A helical minibinder against a Streptosporangiales DNA-binding protein

The starting design was a 75-residue minibinder, two helices joined by a loop, lying across a proline-rich surface of a DNA-binding protein from Streptosporangiales. All structures and binding effects described here were computed, not measured.

Target: MPARRLVTALVRPPLRLDAGRVHGPGLPPPVVAAVDRLRAELAEAPFRAPTADRLGELGLTPPVLAVAERAGTILRLPGDIVLLPGADRAALRVLHDLPQPFTVGRAREALDAPRRVTIALLEHLHRQGRTERLPEGHRVPEDEQPGD

Starting design: SRRERRERRRRNIRGAARFIRALIRSYREQVREIRELYRRGGLTDEEFREALRELYEFYAEWIGIYFRAALEELQ

On the binder's first helix, Phe19, Ala22, Leu23 and Ser26 gathered around target Pro30, while Arg8 and Arg11 formed salt bridges with target Asp53. The second helix laid Phe58, Tyr59 and Trp62 against target Pro28, and its Tyr66 hydrogen-bonded to the backbone of target Gly59. Each mutant was made from, and compared with, the current lead, initially this design.

With F19M/E54R, binding was predicted to improve. Binder Phe19 had spanned target Pro30, Ala34, Leu58 and Gly59, whereas methionine settled on Pro30 alone. On the second helix, position 54 went from grazing target Leu6 to grazing Arg12. The pose shifted, bringing binder Tyr66 onto target Thr61. A flexible methionine may have eased that movement, but the contacts did not clearly explain the gain. Both substitutions were carried forward.

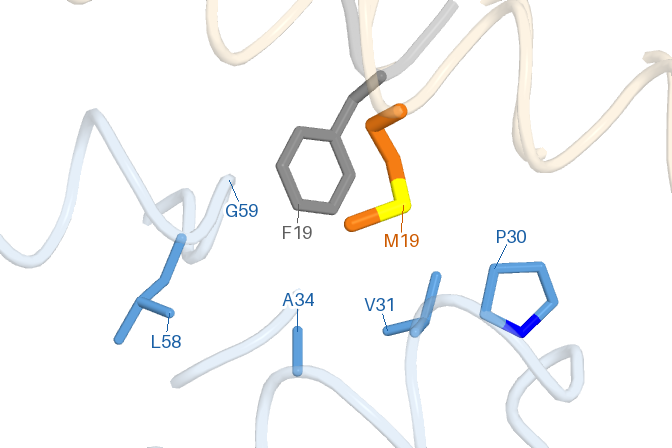
F19M beside target Pro30, Ala34, Leu58 and Gly59, with the old side chain gray, the new one orange and target residues blue. These views use one predicted model apiece and draw its polar contacts as dashes; only those that persist from model to model count as bonds in the text.

E33Q/A69Y seemed not to matter for predicted binding, and the lead stood. Binder residue 33 only brushed target Leu10, whether charged or neutral. Late in the second helix, Tyr69 covered target Thr61 and Pro62, where alanine had scarcely reached Thr61, but the added packing brought no net benefit here.

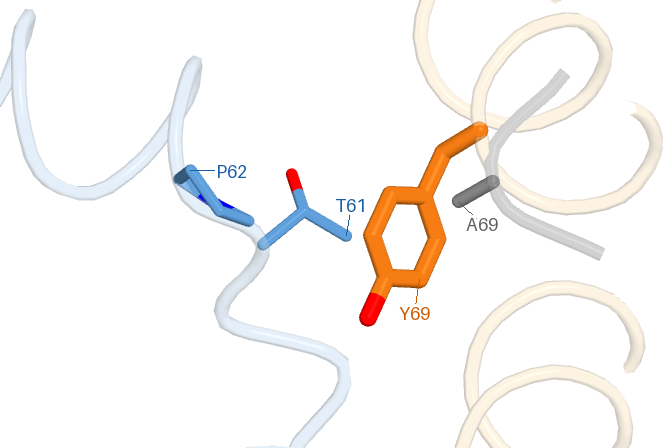
A69Y beside target Thr61 and Pro62.

Carrying Q30R/L55M/F58L, the binder was expected to bind less readily. Its Arg30 gained packing against target Arg12 and Pro29, and its Met55 against target Leu10. However, binder Phe58 had bridged target Pro14, Leu15, Gly26, Leu27 and Pro28, and leucine retained only Pro28. Losing the broad ring between those loop segments probably outweighed the additions.

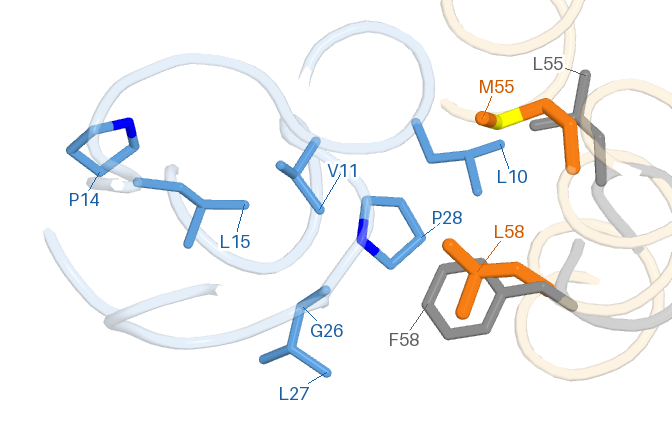
F58L and L55M among target Leu10, Pro14, Leu15 and Gly26 through Pro28.

The computed outcome for R8Y/Y66V/A69I was a large loss. Binder Tyr66 had lain against target Val31, Gly59 and Thr61 while hydrogen-bonding to the Gly59 backbone, and valine had neither the reach nor the hydroxyl for that. In a shifted pose, binder Val66 and Ile69 met target Pro63, and position 8 traded a glancing contact with target Asp53 for one with Pro62. The missing Tyr66 was the likeliest cause.

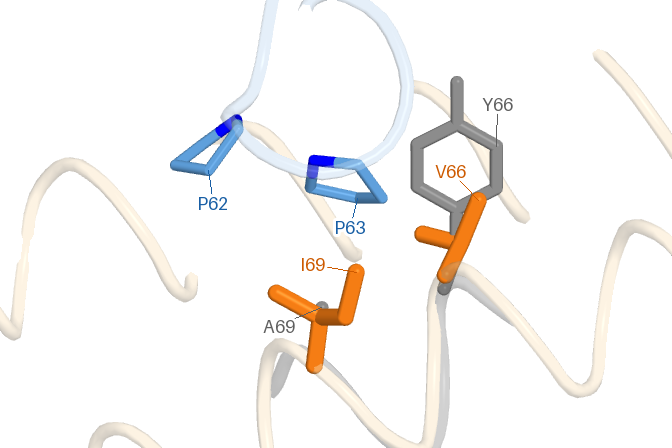
Y66V and A69I near target Pro62 and Pro63, with the old binder laid onto the new pose.

Relative to the current lead, E33D/L37M/L43T hardly altered the modelled association and was not kept. Binder residue 33 lost its faint touch on target Leu10, residue 37 skimmed Leu10 instead of target Ala3 and Val7, and loop residue 43 had no stable partner either way. These positions apparently had little to lose.

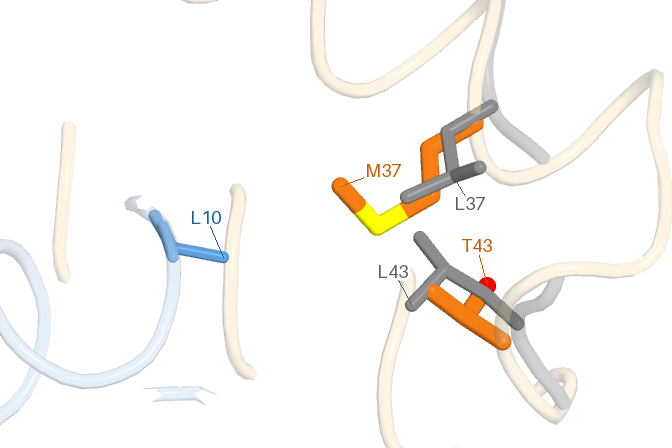
L37M and L43T with target Leu10, the old binder laid onto the new pose.

With L23D/A51I/Y59V, binding was predicted to be severely compromised, and no reliable pose emerged. Binder Leu23 had covered target Pro28 and Pro30, with binder Tyr59 also on Pro28, while Ala51 had only grazed target Val11. A carboxylate against nonpolar proline rings would be costly to bury, and valine would fall short of tyrosine's reach, so either could have contributed.

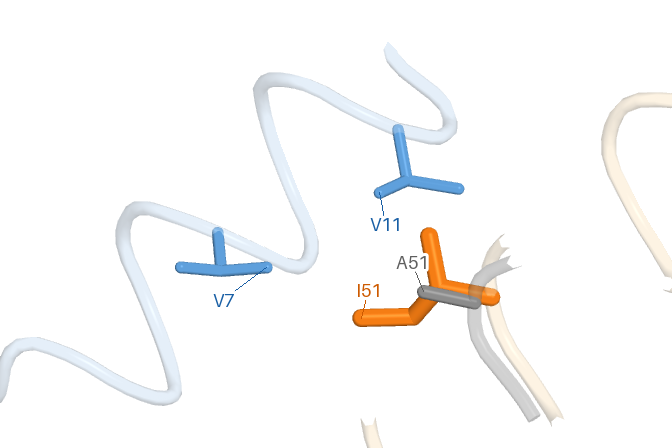
A51I near target Val7 and Val11, with the mutant laid onto the earlier pose.

R18S/R54Q/F58V seemed to hurt binding in the prediction. Serine gave up the hydrogen bond from binder Arg18 to the backbone of target Glu57. Binder Val58 touched target Pro25 and Pro28 but no longer reached Pro14 or Leu15, and position 54 stayed marginal. Each helix thus lost a hold, which extra packing elsewhere apparently could not replace.

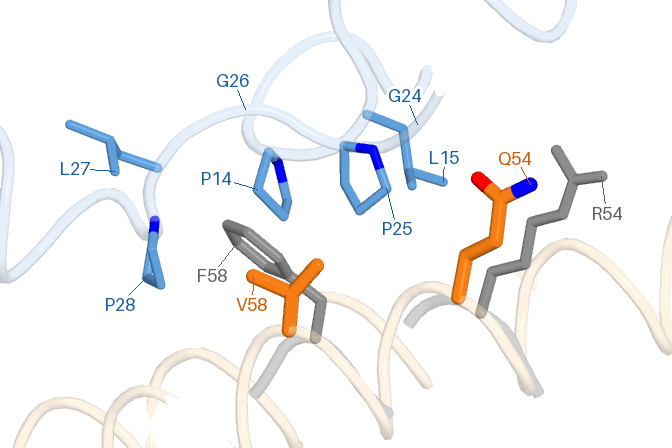
F58V and R54Q beside target Pro14, Leu15 and Gly24 through Pro28.

Carrying L23Y/F58M/A69S, the binder was expected to bind far less readily and could not be placed with confidence. Tyrosine may have been too bulky for Leu23's seat on target Pro28 and Pro30, while methionine removed the flat face of binder Phe58. Binder Ala69 had made little contact to begin with.

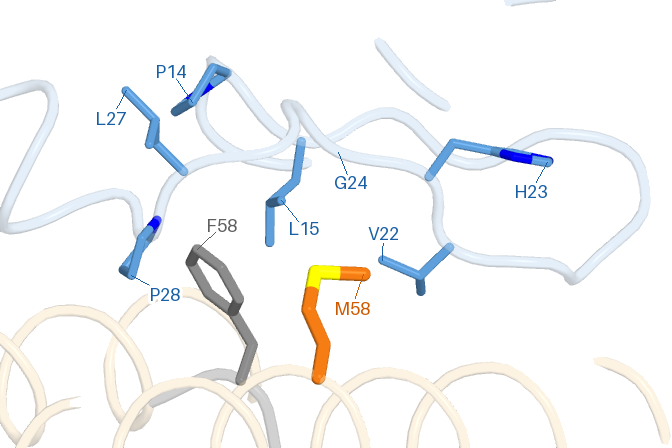
F58M with target Pro14, Leu15, Leu27 and Pro28.

The predicted outcome for R5E/G42E/R54E was a wash, leaving the lead unchanged. Binder Arg5 had no lasting contact, and Gly42 and Arg54 had merely brushed target Arg4 and Arg12, respectively. None of the glutamates engaged the target, which may be why such a large swing in charge was tolerated.

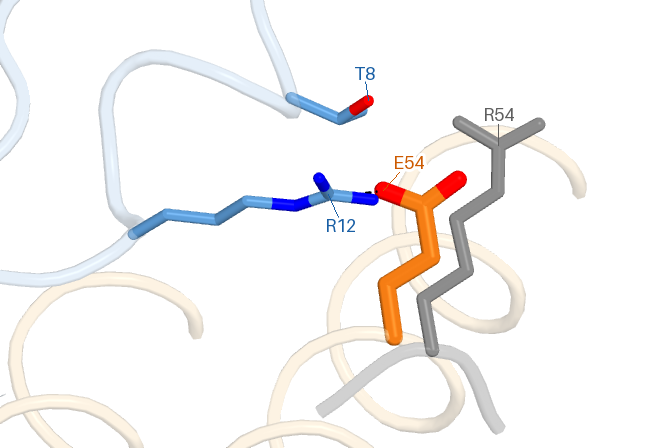
R54E near target Thr8 and Arg12.

Against the current lead, R54F/F58I/Y66W greatly weakened the modelled association. The binder adopted a different pose, with its Phe54 on target Arg4 and Val7 and its Ile58 on target Leu15 alone. Binder Trp66 left the site around target Gly59 for Leu27, Pro28 and Pro29, hydrogen-bonding to the Gly26 backbone. Hydrophobic character alone seemed a poor replacement for the original ring shapes.

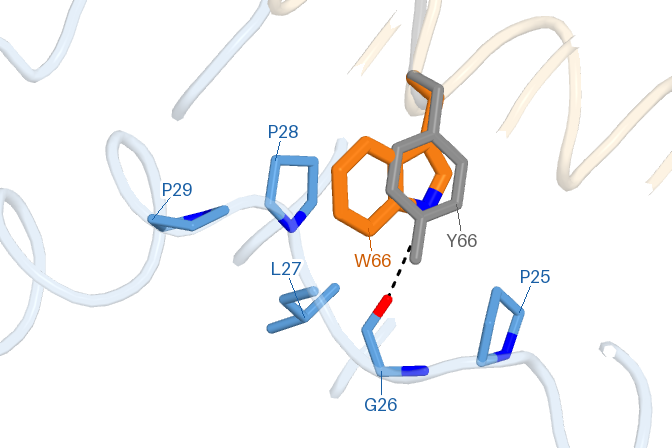
Y66W beside target Pro25 through Pro29, with the old binder laid onto the new pose.

With R8K/M19F/F58H, binding was predicted to suffer badly. The pose again differed: the restored binder Phe19 sat on target Pro28 rather than methionine's Pro30, and neither Lys8 nor His58 held the target. Since Phe19 had been accommodated in the starting design, suspicion fell more on histidine, a smaller, more polar ring for a largely nonpolar site.

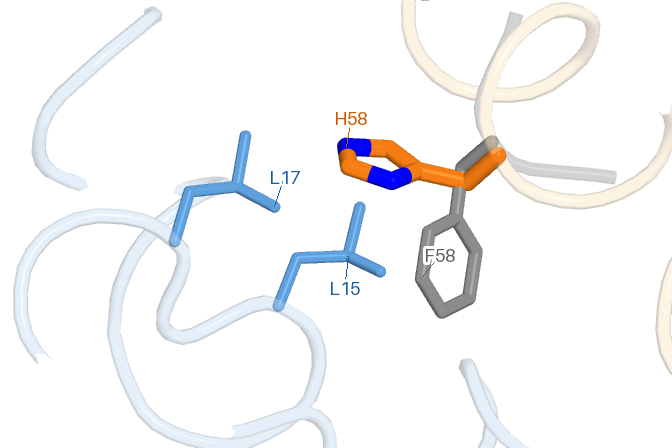
F58H near target Leu15 and Leu17, with the old binder laid onto the new pose.

A22V/E47Y/F58M seemed to hurt computed binding severely. Binder Val22 stayed on target Pro30 as the pose shifted, while position 47 exchanged a salt bridge with target Arg4 for packing on Val11. Binder Met58 kept target Gly26, Leu27 and Pro28 but released Pro14 and Leu15, again suggesting that spanning both loop segments mattered.

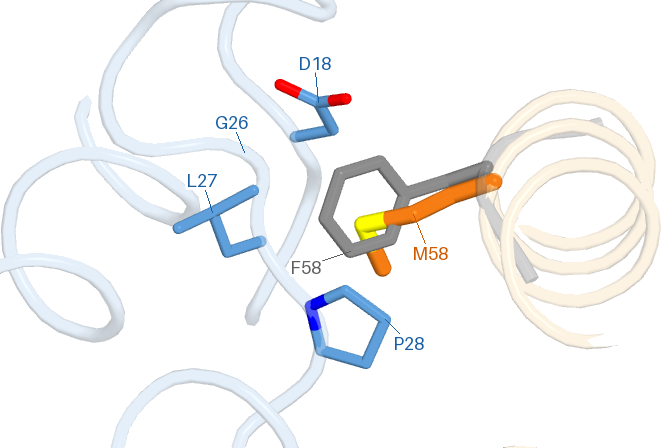
F58M beside target Gly26, Leu27 and Pro28, with the old binder laid onto the new pose.

Carrying R8H/L23K/E47A, the binder was expected to bind much less readily, with no dependable pose. Lysine put a charge where binder Leu23 had covered target Pro28 and Pro30, and alanine removed the salt bridge to target Arg4. Binder Arg8 had been peripheral. Either sign of charge at position 23 had now accompanied a large loss, consistent with a need for nonpolar packing.

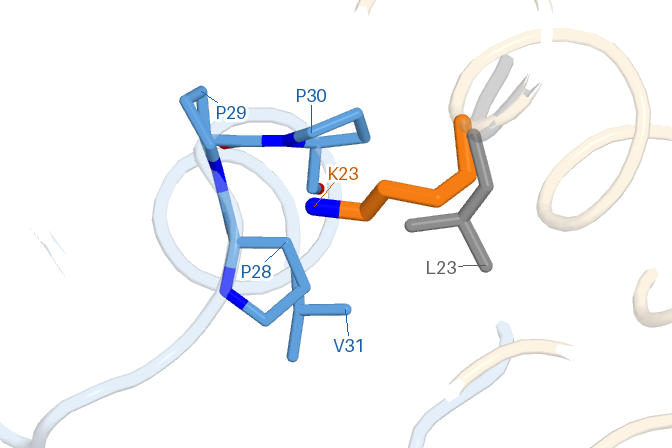
L23K against target Pro28 through Val31, with the mutant laid onto the earlier pose.

The computed outcome for G15N/E33Q/G42E was a gain, and this mutant became the current lead. On the first helix, Gly15 had hardly met target Gly56 and Glu57, whereas asparagine packed against Gly56 and hydrogen-bonded to its backbone. Binder Gln33 had no stable partner, Glu42 only grazed target Ala3, and binder Met19 picked up target Gly59. An amide suits the accessible backbone of a glycine, making Asn15 a plausible contributor, though it was not tested alone.

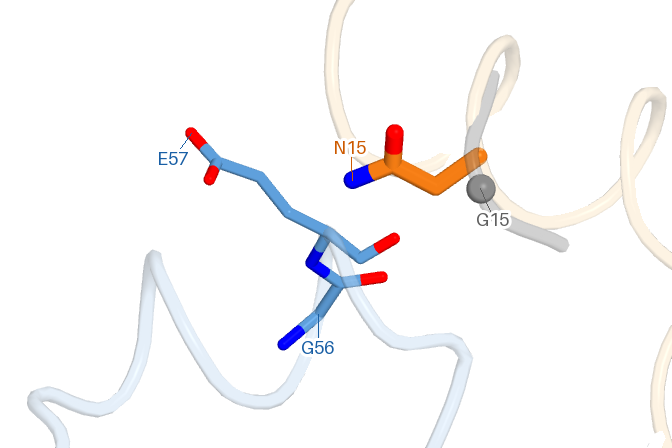
G15N beside target Gly56 and Glu57.

Relative to that lead, R11H/N15T/Q30T sharply weakened the predicted association and left the pose uncertain. Binder Arg11 had paired with target Asp53, Asn15 had bonded to target Gly56, and Gln30 had rested on target Leu15. Each replacement was shorter, so the first helix may have lost its reach at several points together.

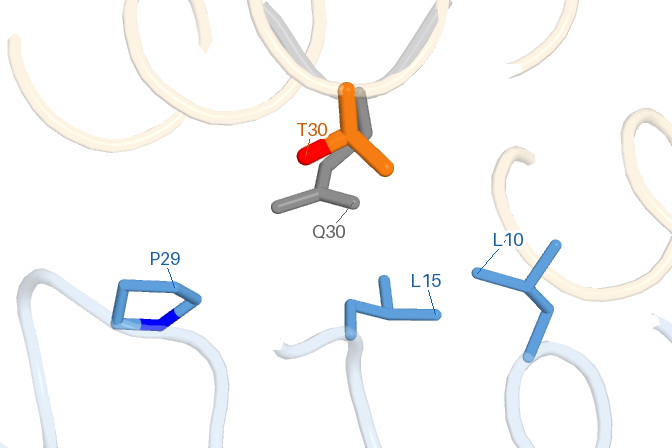
Q30T near target Leu10, Leu15 and Pro29, with the mutant laid onto the earlier pose.

With Q33F/R54F/F58M, binding was expected to be heavily compromised, and no convincing placement was found. Binder Gln33 had been free of the target, Arg54 had leaned on target Val11, and Phe58 had bridged the target loops. New rings elsewhere apparently could not make up for the one removed, although they may also have done harm themselves.

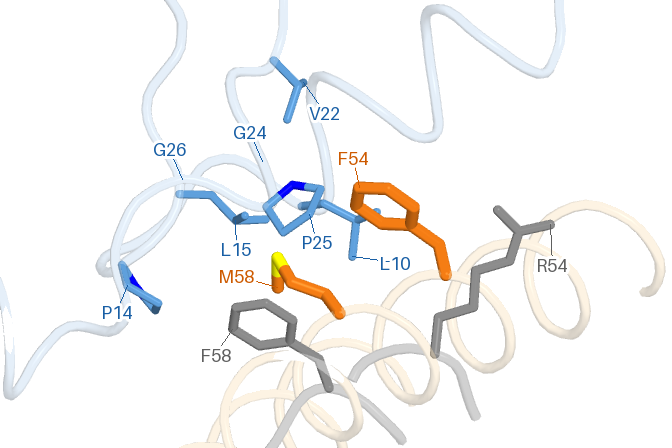
F58M and R54F with target Leu10, Pro14, Leu15 and Gly26.

I13V/L37A/A69Y seemed to help modelled binding, and all three substitutions were carried forward. Binder position 13 stayed off the interface, and Ala37 only skimmed target Leu6 and Leu10. Where binder Ala69 had made no lasting contact, tyrosine lay across target Thr61, Pro62 and Pro63, a natural pairing of aromatic and proline rings. Yet A69Y had brought no gain alongside E33Q, so its added reach to Pro63, the changed background or its companion substitutions may have made the difference.

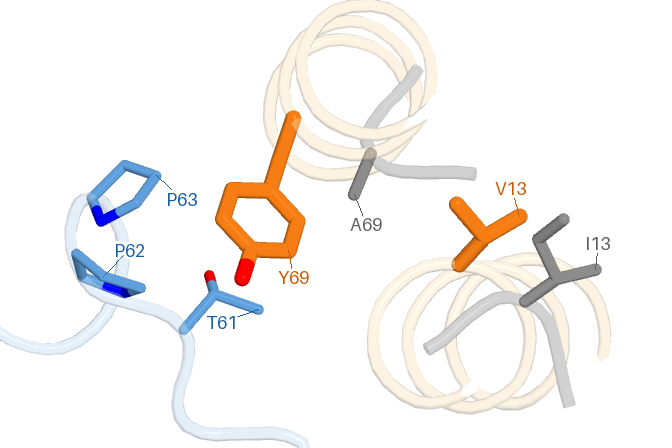
A69Y and I13V with target Thr61, Pro62 and Pro63.

Carrying N15L/L55M, the binder was predicted to bind less readily. Its Leu15 packed against target Glu57 but had no amide to keep the hydrogen bond to Gly56. Binder Met55 rested on target Leu15 just as leucine had, so the lost hydrogen bond was the more likely explanation.

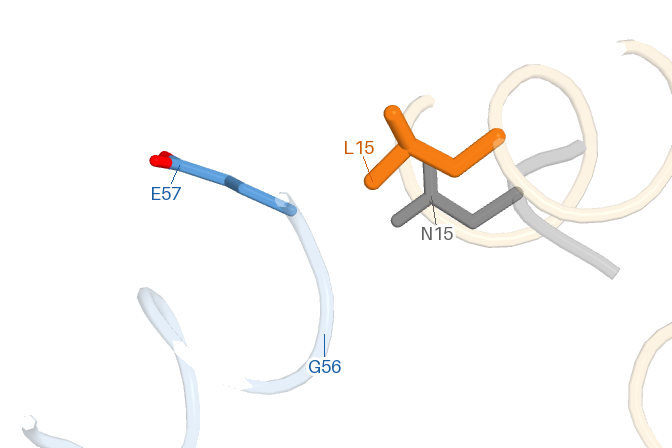
N15L beside target Gly56 and Glu57.

The best design overall was therefore I13V/G15N/F19M/E33Q/L37A/G42E/E54R/A69Y, with a confidently modelled interface and far better predicted binding than the start.

Final design: SRRERRERRRRNVRNAARMIRALIRSYREQVRQIREAYRRGELTDEEFREALRRLYEFYAEWIGIYFRYALEELQ

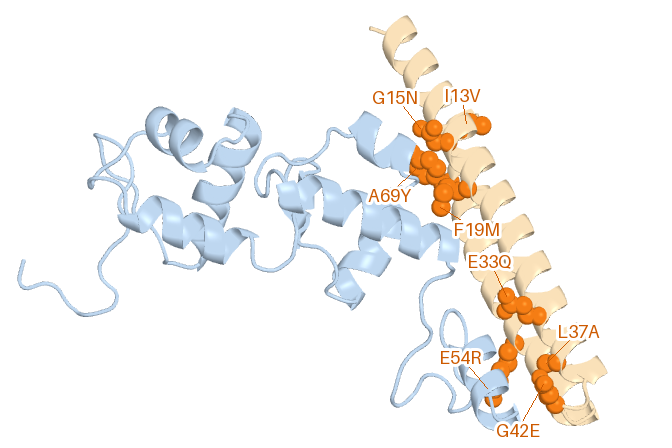
The final complex, with the target pale blue, the binder pale orange and side chains that differ from the start as orange spheres.

For this target, the predictions favored a row of aromatic side chains on the binder's second helix. Phe58 bridged target Pro14 and Leu15 to the stretch from Gly26 to Pro28, Tyr59 met target Pro28, and Trp62 lay among target Leu27, Pro28, Val31, Val64 and Val67. Binder Tyr66 combined packing with a hydrogen bond to target Gly59, and Tyr69 covered target Thr61 through Pro63. On the first helix, they favored nonpolar Met19, Ala22 and Leu23 around target Pro30, preceded by polar side chains with enough reach: Arg11 for target Asp53, and Asn15 and Arg18 for the backbone of target Gly56 and Glu57.

They disfavored replacing binder Phe58 or Tyr66, putting charge or a bulky ring at position 23, and removing the amide at position 15, although each of those changes came with others. Binder positions 33, 37, 42 and 54 looked more forgiving. The modelled preference was for well-fitted rings and aliphatic side chains over the target's prolines, edged by hydrogen bonds to its exposed backbone.